Mutating a nanobody against a Rap1a immunity protein

The starting design is a 118-residue nanobody set against a largely helical site on a Rap1a immunity protein domain-containing protein from Cohaesibacter. The target sequence may represent just one domain. Structures and binding outcomes here are all predictions, with no affinity measurements behind them.

Target: MLYAIALLFWLFHGEPSVAFEPKGFTGEKFLGACLSDDPLQQRACNDYFSAVIQSYKMGGGVVYVQTHARIEDEKERSRAIWEALQVCHGAAFNPKEAQSDVIKHLQQNPSMQRSSADLMIIVSLMEMFPCN

Starting nanobody: EVQLQESGGGLVQAGGSLRLSCAASGSISSNNAMGWYRQAPGKQREVVAVIISVALRLYVDSVKGRFTISRDNAKNTVYLQMNSLKPEDTAVYYCNVVGSRRRVGPEWGKGTLVTVSS

Numbering runs sequentially along each chain, without an antibody scheme. In CDR2, Ile52 rests on target Tyr56, Leu85 and Met126, Leu56 on target Tyr56, and Leu58 on target Leu119 and Ile122. In CDR3, Val98 meets target Val123 and Met126, while Arg101 reaches target Pro130 and Asn132. From the framework, Val47 covers target Leu119 and Met120, Gln44 hydrogen-bonds to the backbone of target Ser111, and Lys43 lies near the like charge of target Arg114. Each design mutates the best so far, called the parent, and is compared with it.

Design 1. Leucine goes in place of Ser53, a CDR2 residue that grazes target Val63. The result is a large predicted gain. Leu53 packs against target Val63 and Ala84, and the nanobody shifts, bringing Val54 onto target Thr67 and the Asn31 backbone into a hydrogen bond with target Gln86. The larger, nonpolar side chain probably covers hydrophobic surface that serine leaves open. This becomes the parent.

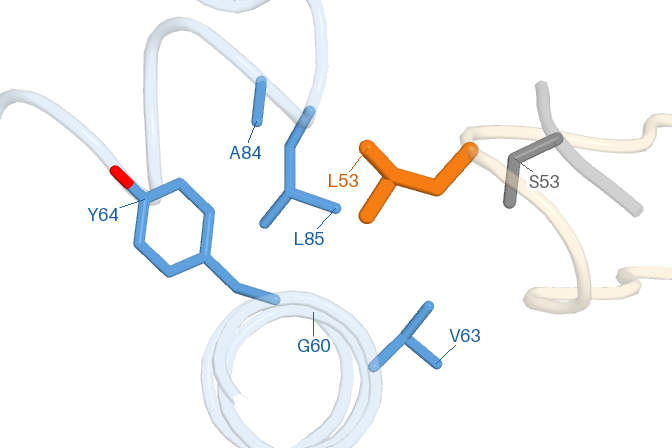
Leucine in place of Ser53 near target Val63 and Ala84, with the old side chain gray, the new one orange and target residues blue. Throughout, dashed lines are the polar contacts of just the one model drawn; the description keeps to bonds found in a majority of the models.

Design 2. CDR1 takes arginine in place of Asn32, which brushes target Gln86. The mutation is predicted to impair binding. Arg32 hydrogen-bonds to Gln86, but Val54 leaves target Thr67 and Ser100 leaves target Glu127 and Pro130. The new bond apparently does not repay the lost packing.

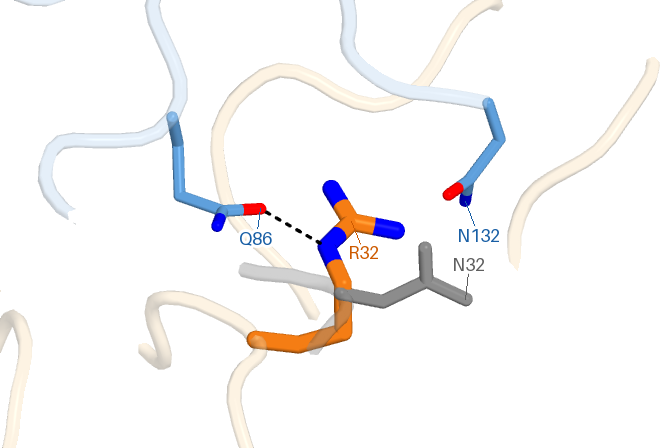
Arginine in place of Asn32, with target Gln86 and Asn132.

Design 3. Lysine is tried in place of Leu56, which lies against target Tyr56 and Gly59 from CDR2. A large predicted loss follows. No reliable pose emerges, so there are no contacts to read, but a charge is plausibly costly on this uncharged helical surface.

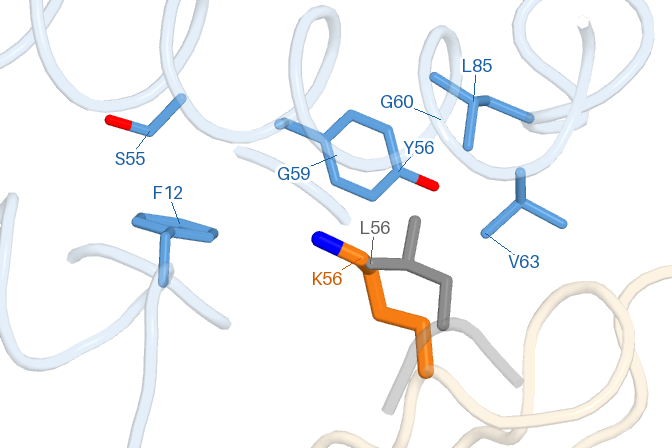
Lysine in place of Leu56, with target Tyr56, Gly59 and Val63.

Design 4. Two CDR2 mutations come together: aspartate in place of Val50, which skims target Leu119, and arginine in place of Leu58, which packs against target Tyr56, Leu119 and Ile122. The pair is predicted to be very harmful, and the nanobody's placement becomes uncertain. Both bring charge to a hydrophobic patch, though their effects cannot be separated.

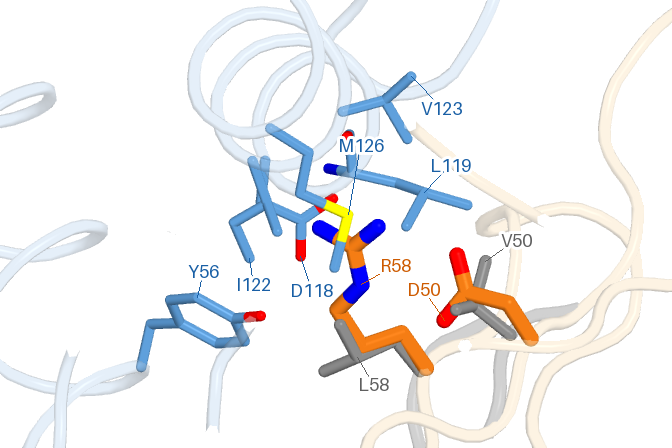
Aspartate in place of Val50 and arginine in place of Leu58, overlaid on the parent's pose near target Tyr56, Leu119 and Ile122.

Design 5. Valine stands in place of Leu58, changing only the residue that spans target Tyr56, Leu119 and Ile122. This is predicted to impair binding severely, with no dependable pose. Being nonpolar seems insufficient here: the shorter valine probably cannot reach across the patch.

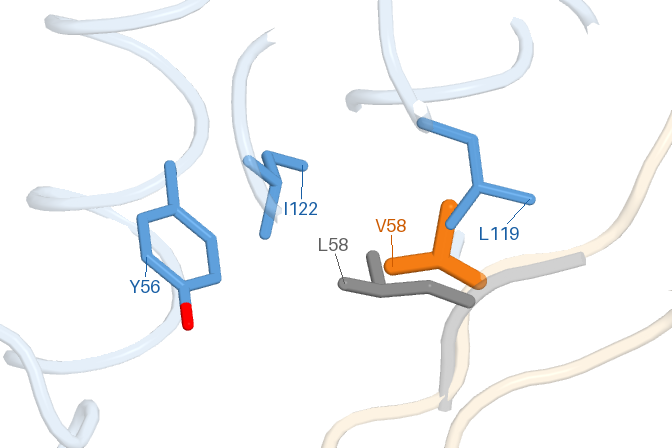
Valine in place of Leu58, with target Tyr56, Leu119 and Ile122.

Design 6. This design has tyrosine in place of Asn31 in CDR1, whose backbone bonds to target Gln86, and histidine in place of Val54 in CDR2, which rests on target Thr67. Together they give a large predicted loss, and the complex is not modelled with confidence. Either ring might crowd the interface, but neither is tested alone.

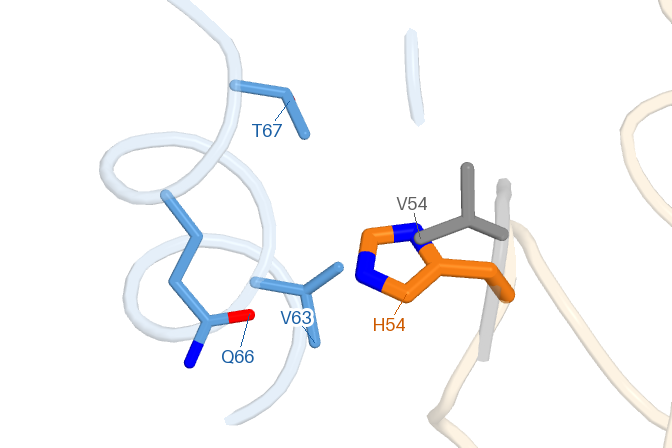
Histidine in place of Val54, with target Val63, Gln66 and Thr67.

Design 7. Leucine enters CDR1 in place of Ala33, whose methyl group sits against target Met126. The prediction is a large loss, without a trustworthy pose. Alanine already reaches the target, so there may be no room for more.

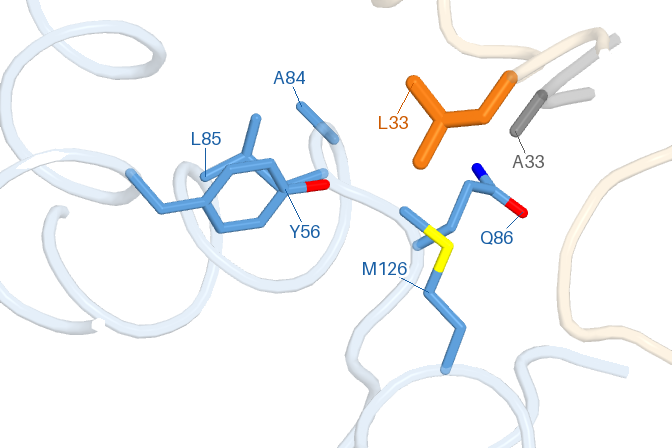
Leucine in place of Ala33, with target Leu85, Gln86 and Met126.

Design 8. CDR2 receives valine in place of Ile52, which in the parent contacts target Leu85 and Met126. This is predicted to improve binding. Val52 keeps Leu85 and gives up Met126, while nearby Val50 settles onto target Leu119. Trimming one carbon may let the surrounding residues seat better. This is the new parent, carrying Val52 and Leu53.

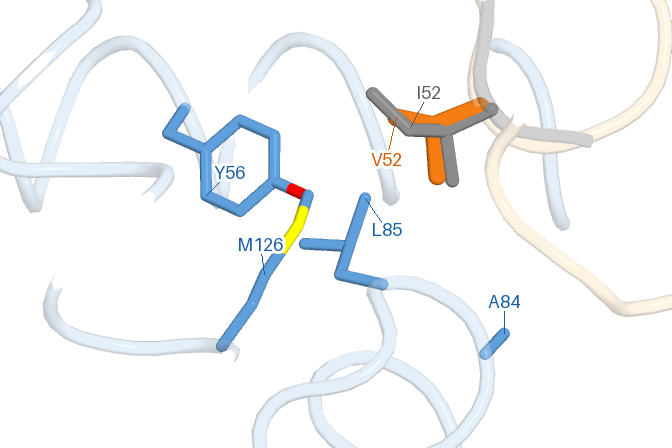
Valine in place of Ile52, with target Tyr56, Leu85 and Met126.

Design 9. Lysine goes in place of Leu58, still lying across target Tyr56, Leu119 and Ile122. The outcome is a predicted loss. Lys58 retains only Ile122, and Gln44 stops packing against target Ser111, although framework Asp61 gains a hydrogen bond to the backbone of target Phe25. Lysine's flexible, charge-tipped chain likely replaces only part of leucine's hydrophobic surface.

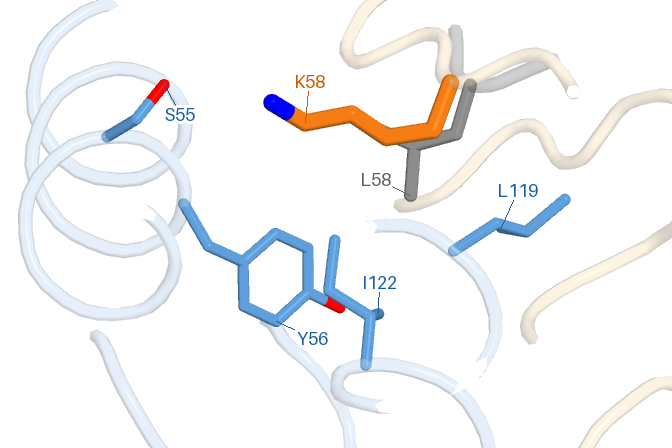
Lysine in place of Leu58, with target Tyr56, Leu119 and Ile122.

Design 10. In CDR3, arginine is put in place of Gly99, which lightly touches target Met126 and Glu127. It is predicted to be very harmful. Despite their opposite charges, Arg99 only grazes Glu127. The nanobody moves, taking Leu58 off target Tyr56 and Val98 off target Val123, which suggests the side chain does not fit the parent's pose.

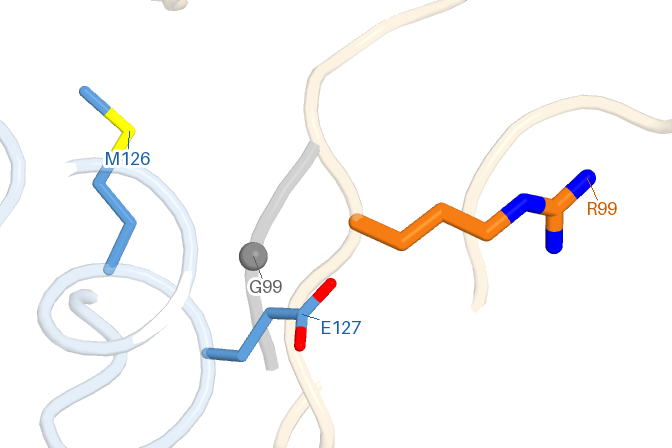
Arginine in place of Gly99, with target Met126 and Glu127.

Design 11. Arginine is tried in place of Ala33, the CDR1 contact with target Met126. A large predicted loss results, and the pose is unresolved. Since leucine fares similarly, bulk is the simplest shared explanation.

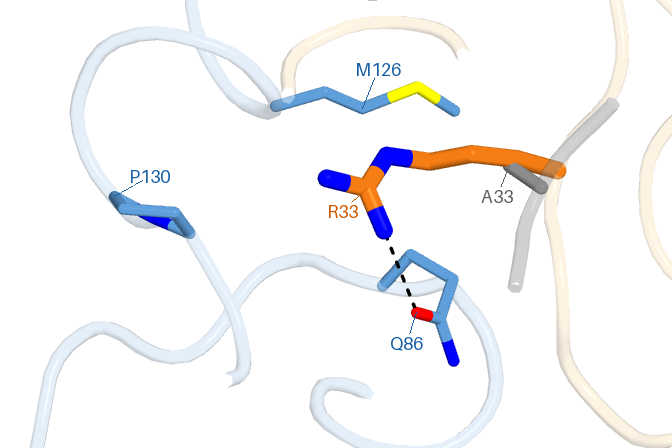
Arginine in place of Ala33, with target Gln86, Met126 and Pro130.

Design 12. CDR2 gets threonine in place of Val52, which contacts target Leu85, and serine in place of Val54, now only brushing target Val63 and Thr67. The combination is predicted to impair binding sharply. Thr52 lies against target Gln86 instead, and Ser54 hydrogen-bonds to the backbone of target Ala84. Ala33 loses target Met126 and Val50 loses target Leu119. New polar contacts seem a poor trade for hydrophobic packing, though neither mutation can be singled out.

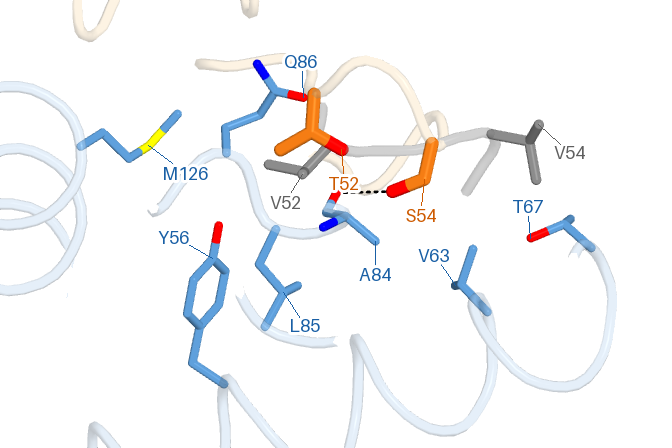
Threonine in place of Val52 and serine in place of Val54, with target Val63, Ala84, Leu85 and Gln86.

Design 13. Histidine in place of Leu58, which covers target Tyr56, Leu119 and Ile122, is paired with alanine in place of Gly99, at the edge of target Met126 and Glu127. The two bring a large predicted loss. His58 keeps Tyr56 and Ile122 but misses Leu119, while Ala99 packs against Glu127. Other substitutions at each position also score as losses, so either or both could be responsible.

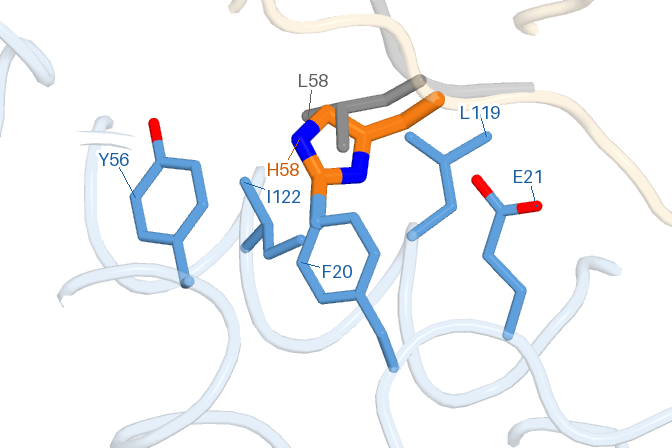
Histidine in place of Leu58, with target Tyr56, Leu119 and Ile122.

Design 14. Valine goes in place of Leu56, which contacts target Tyr56 and Gly59, and glycine in place of Ser100, a CDR3 residue resting on target Pro130. The pair is predicted to be helpful. Val56 packs against target Tyr56, Val63 and Leu85, and Gly100 forms a backbone-to-backbone hydrogen bond with target Met126. Gln44 switches its hydrogen bond from target Ser111 to Arg114. Compact valine may nestle better and glycine may let the loop approach, but the credit cannot be divided. Both mutations join the parent.

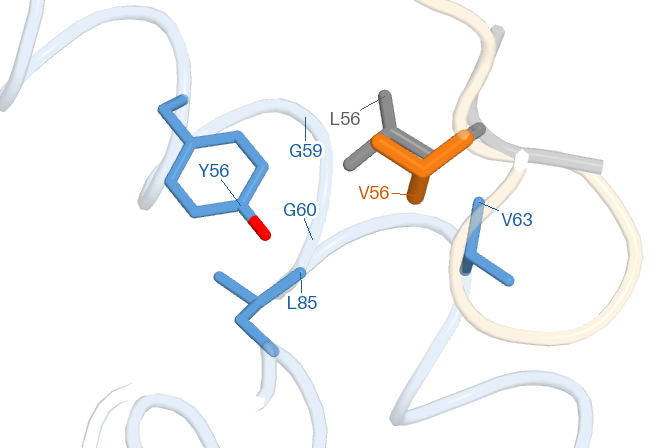
Valine in place of Leu56, with target Tyr56, Val63 and Leu85.

Design 15. CDR3 has lysine in place of Arg103, which makes no persistent contact with the target. The mutation is predicted to be harmless, with binding about unchanged. Lys103 also makes no lasting contact and keeps the charge, which probably explains the tie. The parent stays.

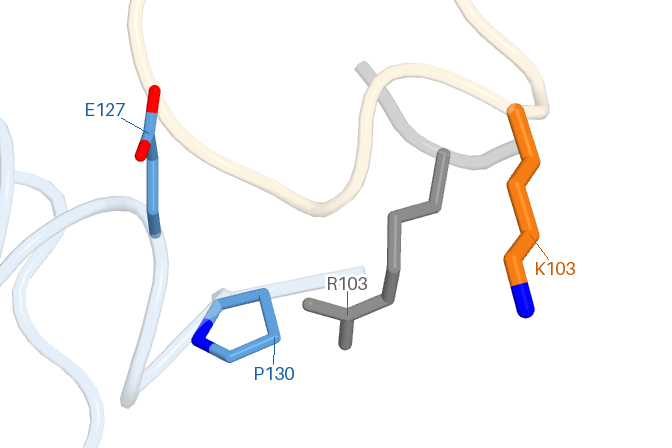
Lysine in place of Arg103, with target Glu127 and Pro130.

Design 16. Arginine goes in place of Val52, the CDR2 residue against target Leu85. A large loss is predicted, and no convincing pose remains. A nonpolar site that prefers valine even to isoleucine is unlikely to accommodate a long, charged side chain.

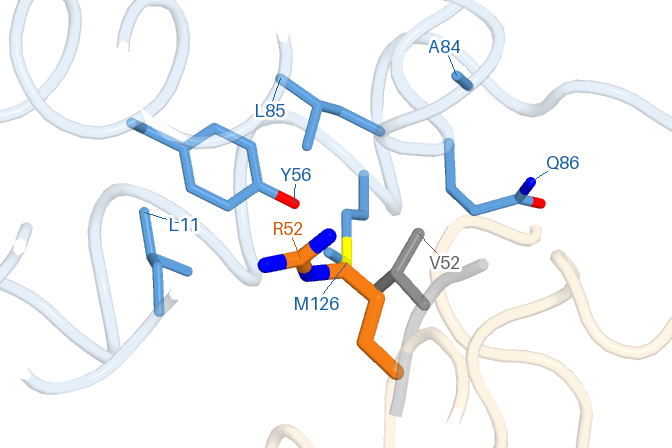
Arginine in place of Val52, with target Tyr56, Leu85 and Met126.

The best overall is design 14, carrying Val52, Leu53, Val56 and Gly100. It shows a large predicted gain over the start, and its interface is modelled with confidence.

Final nanobody: EVQLQESGGGLVQAGGSLRLSCAASGSISSNNAMGWYRQAPGKQREVVAVIVLVAVRLYVDSVKGRFTISRDNAKNTVYLQMNSLKPEDTAVYYCNVVGGRRRVGPEWGKGTLVTVSS

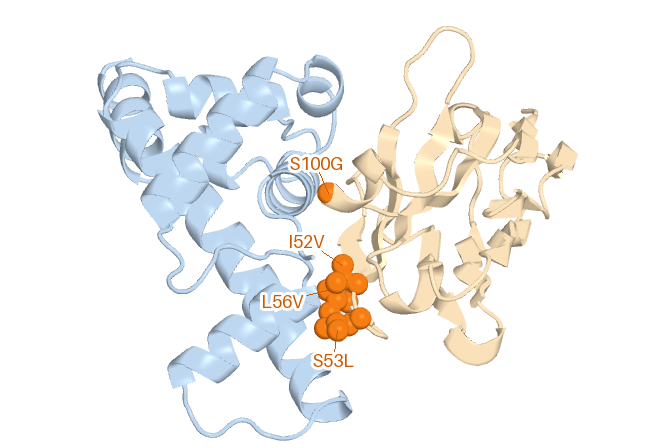
The final complex, with the target pale blue, the nanobody pale orange and side chains that differ from the start as orange spheres.

Against this target, the predictions favor a nonpolar CDR2 with each side chain sized to its site: leucine at 53 for target Val63 and Ala84, valine at 52 for target Leu85, and leucine at 58 for target Tyr56, Leu119 and Ile122. Valine at 56 suits target Tyr56, Val63 and Leu85, though it is tested only alongside Gly100. Binder Val50 and Val98 extend the packing to target Leu119 and Val123. Around target Met126, the predictions favor small binder residues: Ala33, Gly99 and Gly100. Polar framework contacts complete the modelled interface, including Gln44 with target Arg114 and a salt bridge from Lys64 to target Asp118, although neither position is mutated.

The changes to avoid, by these predictions, are charge at binder positions 52, 56 and 58, shortening Leu58, bulk at 33 or 99, and hydrogen bonds gained at the expense of hydrophobic packing.